Engineer: A tyrosine sits on a strand in the middle of this site, offering both an aromatic ring and a hydroxyl. The target is the energy transducer TonB from Gracilimonas sp.: MNKSVLLIFLLTFIISCTNGNDNQVFEFIACTEQGAPIEFLKVTEKPTFANGEVIKENAAQYPEMARRNDIEGVVEVSFEITSNGEAHDVYISNGIGGGADETSLSVVQNSQFVPAKFKNNPQCVRTKASVLFELDNPDNVILSLEFND

The starting binder is a helical minibinder of 93 residues: SEEEAKKLLKANEDNGKNLFEKYEEFINEELTEEQKKEGFKILAEAKEKYKKKLEELKELLAKGASEQKIRNVVTQGIWILVDAFWEIKKVAQ

This is the structural model for those sequences.
């Protein structure tokens, strides 16, 4: 029952795995125009920041207004990583205020990426990033790419 | 414009309806009877969250809210749908 469904999914991934270095497949949201149907596409390589990592420490300055008003937490940013590795269509999906939302939009918009790829072909995908603001560690604003694979 | 607002609202309504139908099909076809309870719970919660988000979008469009506020709410709606997809798929694992 569970094992039969799991076996079907494993067989799909096993077939992908037996085709060399591009055997693992991840699903991402395709870049689309606003109002278009949501589509998923498959990639063999997840996007990263330009340095190949998925976490950037010390990514931004903690806004003064946020510090003064004891505002902390995670800003979630929705955006497209284009096939050229640029951030496009950058919006807040979850904000905390105090200037942190604007800081997060700016840091994502100004970041460079290695795009997602399907068998070495760059793809445009929509993804999320989190920007962590902690009062206990205010000098280390952390930017992370979030994947649901 | 009012026509553009109507189209945007309709498109988001249709995206939700279409994906929720596909999620229901997945739950019925790929989950065990024991798993279906959790799958349908996630689906029902996602439907309720999305309904509230569409009401928020409709209100923003009706009062002529800024393009930024409208796009933020549309984006939040997209992630409600996508998060539900991943949560339902986790039940199958």
């Amino acid at each position: 029952m569970n094992k039969s469904v799991l076996l079907i999914f494993l067989l799909t991934f096993i077939i992908s795995c037996t085709n060399g270095n591009d055997n693992q497949v991840f699903e991402f949201i395709a870049c689309t125009e606003q109002g278009a149907p949501i589509e998923f596409l498959k990639v063999t390589e997840k996007p990263t920041f330009a340095n190949g990592e998925v976490i950037k420490e010390n990514a931004a300055q903690y806004p003064e207004m946020a510090r003064r008003n004891d505002i902390e937490g995670v800003v979630e940013v929705s955006f497209e990583i284009t096939s050229n590795g640029e951030a496009h269509d950058v919006y807040i999906s979850n904000g905390i205020g105090g200037g942190a939302d604007e800081t997060s939009l700016s840091v994502v918009q100004n970041s460079q990426f290695v795009p997602a790829k399907f068998k070495n072909n760059p793809q445009c995908v929509r993804t999320k990033a989190s920007v962590l603001f902690e009062l206990d560690n205010p000098d280390n604003v952390i930017l992370s790419l979030e994947f649901n694979d | 414009s009012e026509e553009e607002a109507k189209k945007l609202l309709k498109a988001n309504e249709d995206n939700g309806k279409n994906l929720f139908e596909k999620y229901e099909e997945f739950i019925n076809e790929e989950l065990t009877e024991e798993q279906k309870k959790e799958g349908f719970k996630i689906l029902a919660e996602a439907k309720e969250k999305y309904k509230k988000k569409l009401e928020e979008l409709k209100e923003l469009l009706a009062k002529g809210a800024s393009e930024q506020k409208i796009r933020n709410v549309v984006t939040q709606g997209i992630w409600i749908l996508v998060d539900a997809f991943w949560e339902i798929k986790k039940v199958a694992q």

How do they meet?

Analyst: All structures and binding effects here come from computation, not experiment. The binder's helix 3 crosses the target's strands, including that tyrosine, Y91, while helix 1 follows the target's loop from Q34 to I38. Each mutant is compared with the parent sequence, meaning the best binder so far.

Engineer: How would you classify Q68M?

Analyst: Neutral in the prediction, so it is not kept. On helix 3, glutamine rests against the target's Y91, whereas methionine only grazes it. That contact seems to contribute little.

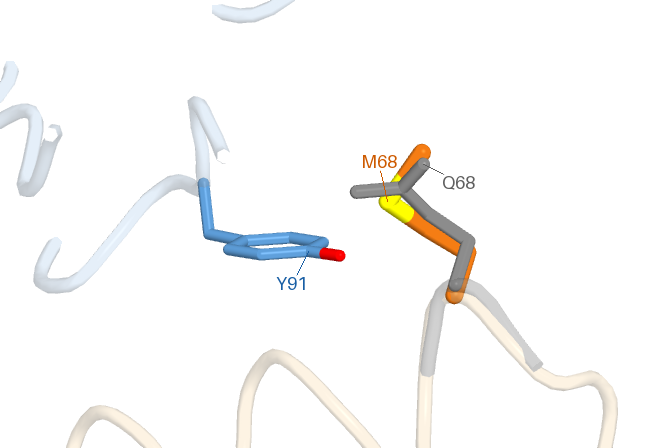
Q68M beside the target's Y91, with the old side chain gray, the new one orange and target residues blue. Dashes in these pictures mark polar contacts in a single prediction; the text goes by what most predictions agree on, which may be fewer bonds.

Engineer: How does E30Q alter recognition of the target?

Analyst: Predicted recognition is essentially unchanged, and the parent sequence stays. This helix 1 glutamate only brushes the target's V5, and glutamine makes no lasting contact, so the charge appears dispensable.

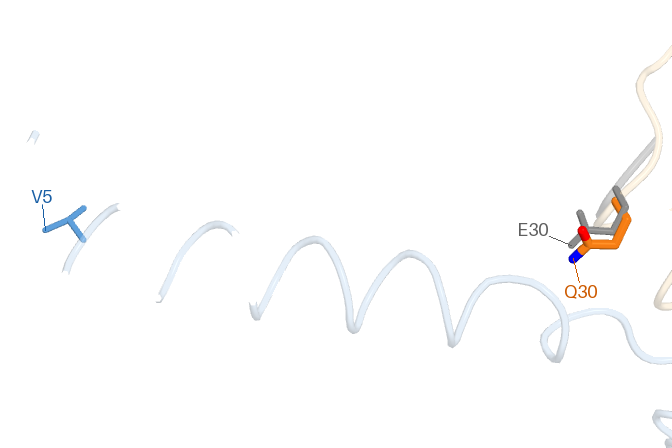
E30Q and the target's V5.

Engineer: Any binding penalty from L8Y, D83G and K89R together?

Analyst: Yes, a predicted penalty, so they are dropped. Y8 hydrogen-bonds to the target's Q34, where leucine simply packed, and G83 loses a faint contact with the target's K128. R89 gives up lysine's salt bridge to the target's E27 and hydrogen-bonds to its T12 instead. The lost bridge or a helix-loosening glycine could be responsible, but their effects can't be separated.

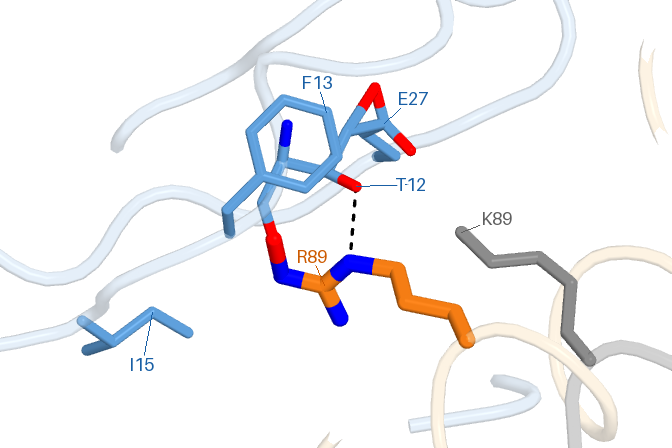
K89R with the target's T12, F13, I15 and E27.

Engineer: Where would you place A11V with R71L and W79D?

Analyst: Strongly affinity-reducing by prediction, and not kept. The mutant has no reliable docked position. In the parent sequence, A11 meets the target's G35, R71 hydrogen-bonds to its Q34, and W79 covers its I29, S78, T127 and K128. Replacing that broad ring with a small charged group is a likely cause, though this mutant doesn't isolate it.

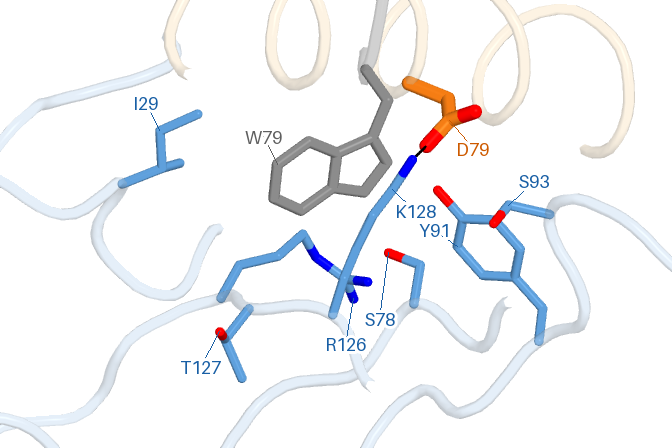
W79D with the target's I29, S78, Y91, S93, R126, T127 and K128.

Engineer: What does N15H do to recognition?

Analyst: Predicted recognition worsens, so asparagine stays. From helix 1, its amide hydrogen-bonds to the target's backbone at A36 and I38. Histidine keeps the I38 bond but loses A36, and the binder's L8, A11 and R71 also lose contacts with that loop. The ring probably fits the loop's edge less well than a compact amide.

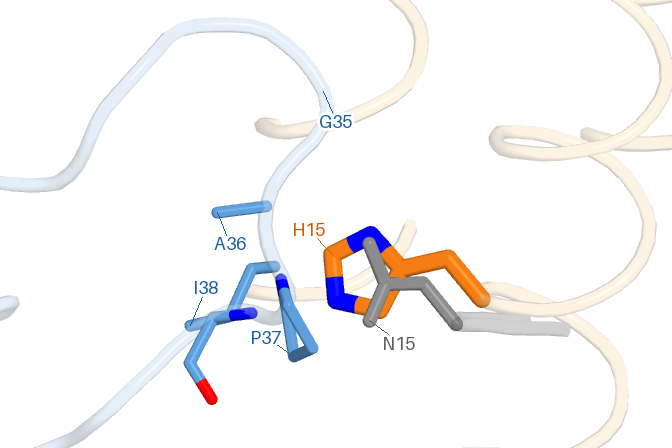
N15H along the target's G35, A36, P37 and I38.

Engineer: Does L19N carry a penalty?

Analyst: Yes, a penalty is predicted, and leucine stays. It lies against the target's I38, and with asparagine the binder's placement becomes uncertain. A polar amide may suit this greasy spot poorly, or it may unsettle helix 1 itself.

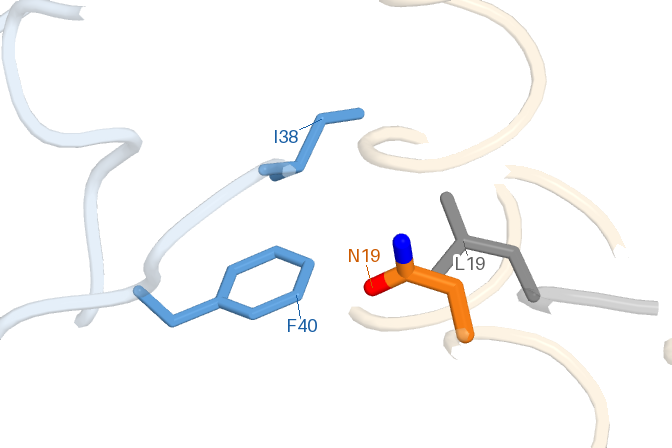
L19N near the target's I38 and F40.

Engineer: How do you classify L19F, N72K and W86Q in combination?

Analyst: As sharply affinity-reducing in the prediction, so none is kept. The original residues touch the target at I38, at I92, and at E27 and N148, respectively. No dependable arrangement emerges for the mutant, so there are no new contacts to show which substitution hurts.

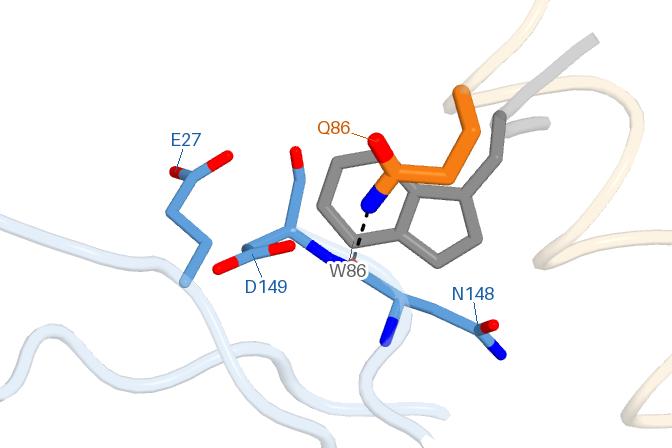
W86Q with the target's E27, N148 and D149.

Engineer: How does recognition respond to W86F?

Analyst: Predicted recognition improves, and this mutant becomes the parent sequence. Phenylalanine keeps tryptophan's contacts with the target's E27 and N148 and also reaches its F40. The smaller ring seems to settle better at this end of helix 3, even though the binder's R71 loses its packing against the target's Q34.

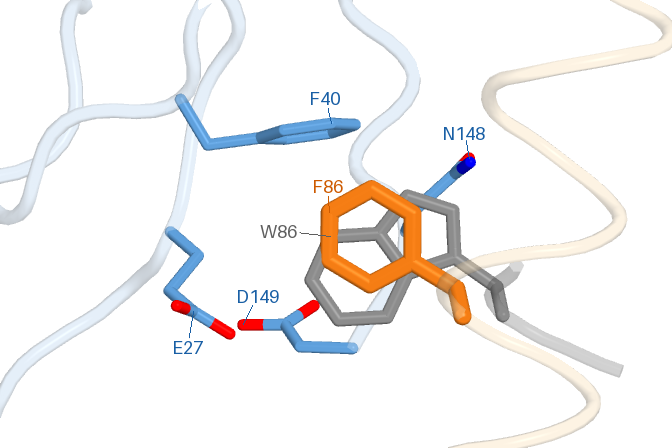
W86F with the target's E27, F40, N148 and D149.

Engineer: Is there a cost to Y23L?

Analyst: None predicted, and no bonus either, so it is not kept. This helix 1 tyrosine only skims the target's F40, and leucine falls out of contact. The binder's L81 takes over from L19 and I78 against the target's I38, which may even things out.

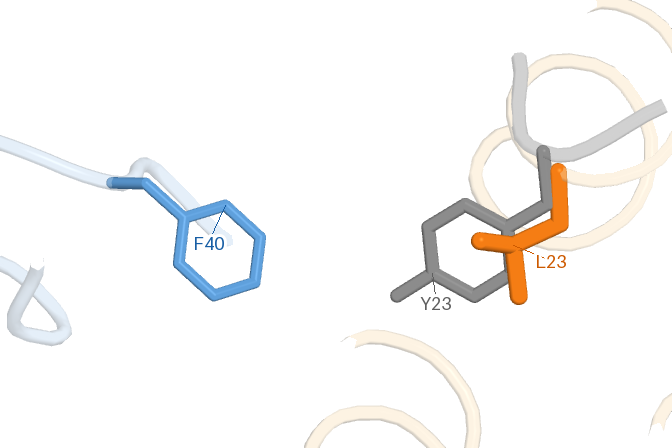
Y23L near the target's F40.

Engineer: Which class does A11N fall into?

Analyst: Predicted neutral, and the parent sequence stands. Alanine sits against the target's G35, while asparagine touches it only lightly. Loosening this small helix 1 contact seems tolerable.

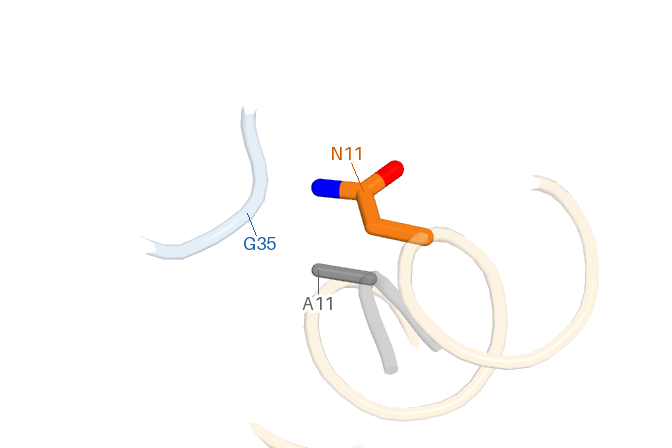
A11N opposite the target's G35.

Engineer: And how does A11L affect recognition?

Analyst: Recognition worsens in the prediction, so alanine remains. Leucine still meets the target's G35, and the binder's L81 gains contact with the target's I38, so the contacts don't explain the loss. Perhaps a bulky nonpolar group sits less comfortably against the loop than alanine or asparagine.

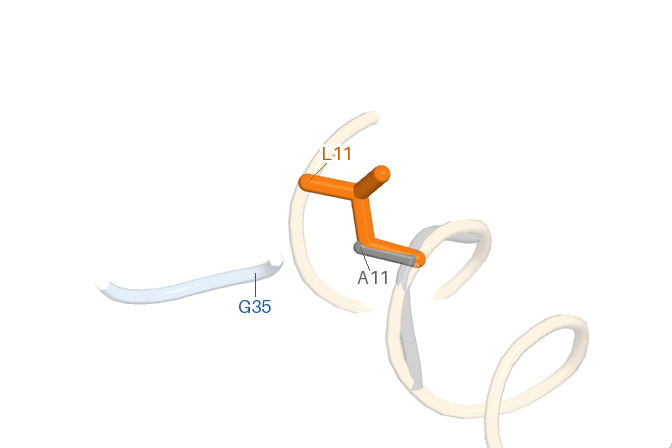
A11L and the target's G35, with the old binder laid onto the new pose.

Engineer: Any penalty from T75D?

Analyst: None; it's a predicted bonus, and D75 joins F86 in the parent sequence. Threonine, in the middle of helix 3, just leans on the target's Y91. Aspartate keeps that contact, hydrogen-bonds to the target's S78 and S93, and forms a salt bridge with its R126. Hydroxyls and a positive charge are natural partners for a carboxylate, which likely explains the gain. The binder's R71 and V74 also draw up to the target's Q34, though R71 loses a hydrogen bond to the target's Y91.

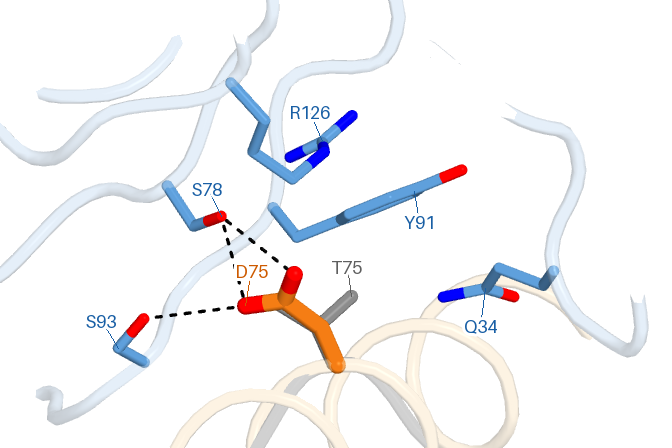
T75D with the target's Q34, S78, Y91, S93 and R126, the old binder laid onto the new pose.

Engineer: Classify E29S, N72K and F85R together.

Analyst: Affinity-reducing, as predicted, and not kept. Binder position 29 has no lasting target contact either way. K72 loses asparagine's hydrogen bond to the target's I92 backbone. F85 lies against the target's F13, E27 and F40, whereas arginine keeps F40, loses F13 and forms a salt bridge with E27. That bridge isn't enough in this combination.

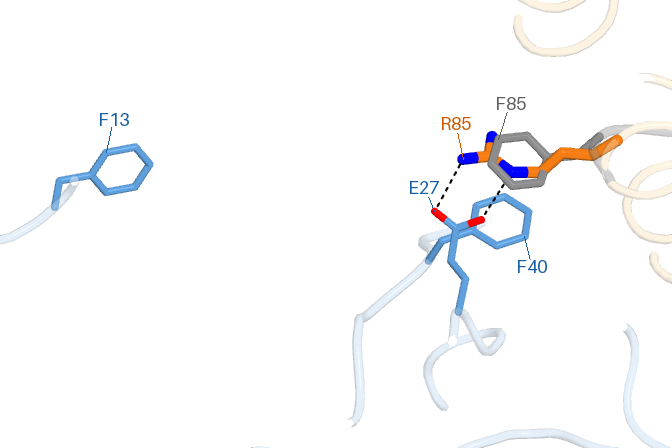
F85R with the target's F13, E27 and F40.

Engineer: How does N72K alone change recognition?

Analyst: Predicted recognition worsens, so the parent sequence holds. Asparagine nestles against the target's I92 and bonds to its backbone, while lysine merely brushes I92 and S93. The binder's Q76 and W79 also lose packing against the target's S93 and S78, respectively. Despite a new salt bridge from the binder's R71 to the target's D89, the short amide seems the better fit here.

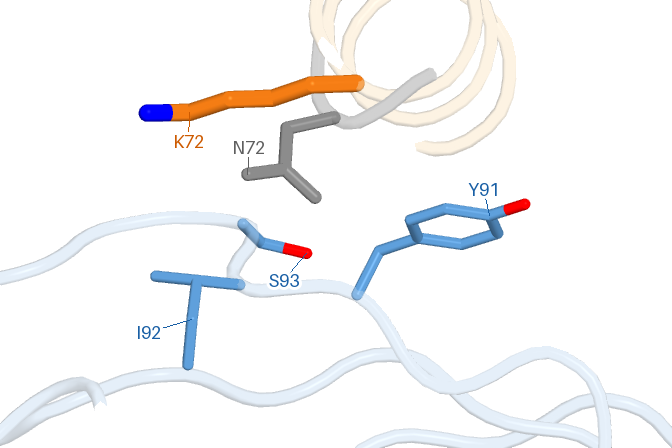
N72K beside the target's Y91, I92 and S93.

Engineer: Does D75Y cost anything?

Analyst: Yes, a large predicted penalty, so aspartate stays. Tyrosine touches the target's Y91 and R126 and hydrogen-bonds to its D89, but forfeits the salt bridge and the bonds to the target's S78 and S93. The binder's R71, N72 and Q76 lose backbone hydrogen bonds too. Probably the ring both removes a useful charge and crowds a spot that accommodates threonine or aspartate.

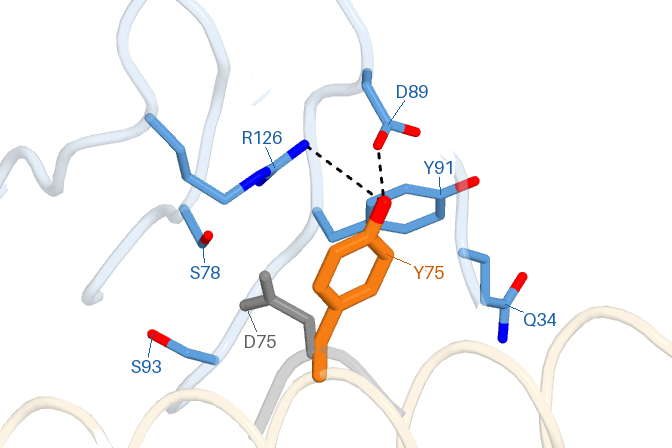
D75Y with the target's Q34, S78, D89, Y91, S93 and R126.

Engineer: What is your classification of N12S, N72K and F85R?

Analyst: Affinity-enhancing in the prediction, and all three enter the parent sequence. K72 again loses the bond to the target's I92 backbone, and R85 again pairs with the target's E27 while resting against its F40. Binder position 12 has no stable contact before or after, but nearby L8 and N15 gain contacts with the target's loop.

Engineer: Why does it differ from the mutant with E29S?

Analyst: The direct contacts don't explain it. Only positions 12 and 29 distinguish those binders, so an indirect effect on helix 1 is possible. Neither N12S nor F85R appears alone, so neither can take the credit.

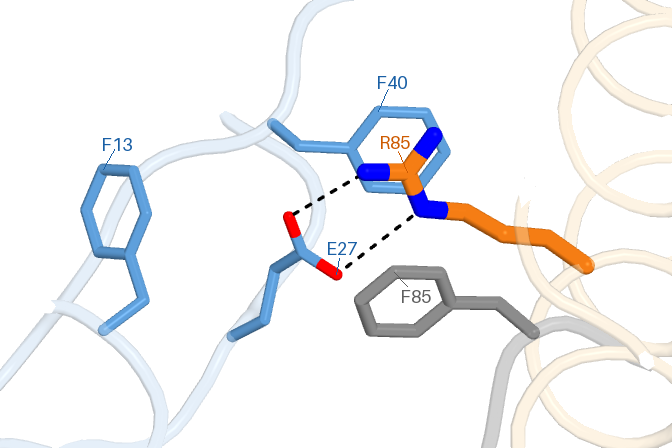
F85R and the target's F13, E27 and F40.

Engineer: How is recognition altered by A11N, D75Y and F86Q?

Analyst: Predicted recognition worsens greatly, and they are dropped. N11 adds a hydrogen bond to the target's G35 backbone. Y75 hydrogen-bonds to the target's D89 and R126 but loses the salt bridge and the bond to its S78. Q86 trades the ring's packing against the target's E27 and N148 for glancing contacts with N148 and D149. D75Y is the main suspect, given its effect alone, though F86Q may contribute.

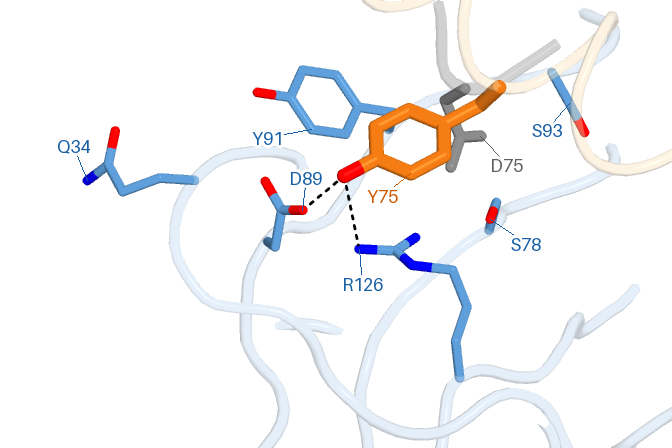
D75Y among the target's Q34, S78, D89, Y91, S93 and R126.

Engineer: Which design is best overall?

Analyst: The one carrying N12S, N72K, T75D, F85R and W86F. It is predicted to bind far better than the start, with a confidently modelled interface: SEEEAKKLLKASEDNGKNLFEKYEEFINEELTEEQKKEGFKILAEAKEKYKKKLEELKELLAKGASEQKIRKVVDQGIWILVDARFEIKKVAQ

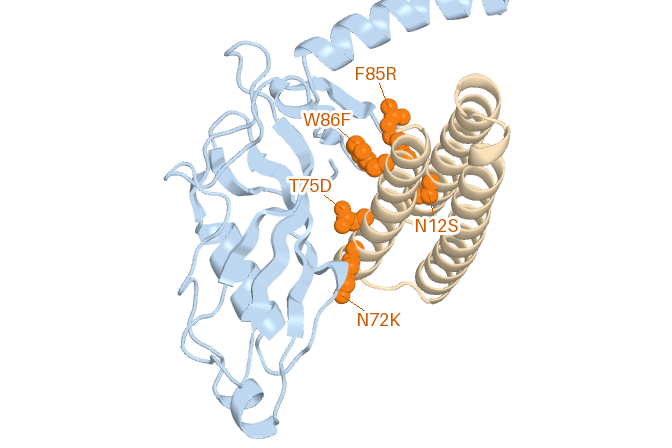
The final complex, with the target pale blue, the binder pale orange and side chains that differ from the start as orange spheres.

Engineer: So what does this target want from a binder?

Analyst: On helix 3, the predictions favor a small acidic residue at 75, facing the target's S78 and R126, and phenylalanine over tryptophan at 86. The best design also keeps W79 spread across the strands, V82 against the target's I29 and F40, R71 bonded to its Q34, and R85 and K89 paired with its E27, although their individual contributions remain unresolved.

On helix 1, they favor a compact amide at 15 for the target's loop backbone, leucine at 19 beside its I38, and alanine or asparagine at 11. Binder positions 23, 30 and 68 tolerate the substitutions tried. The predictions argue against tyrosine at 75, histidine at 15, asparagine at 19 and leucine at 11. Lysine at 72 is also disfavored by itself, and comes out ahead only alongside N12S and F85R.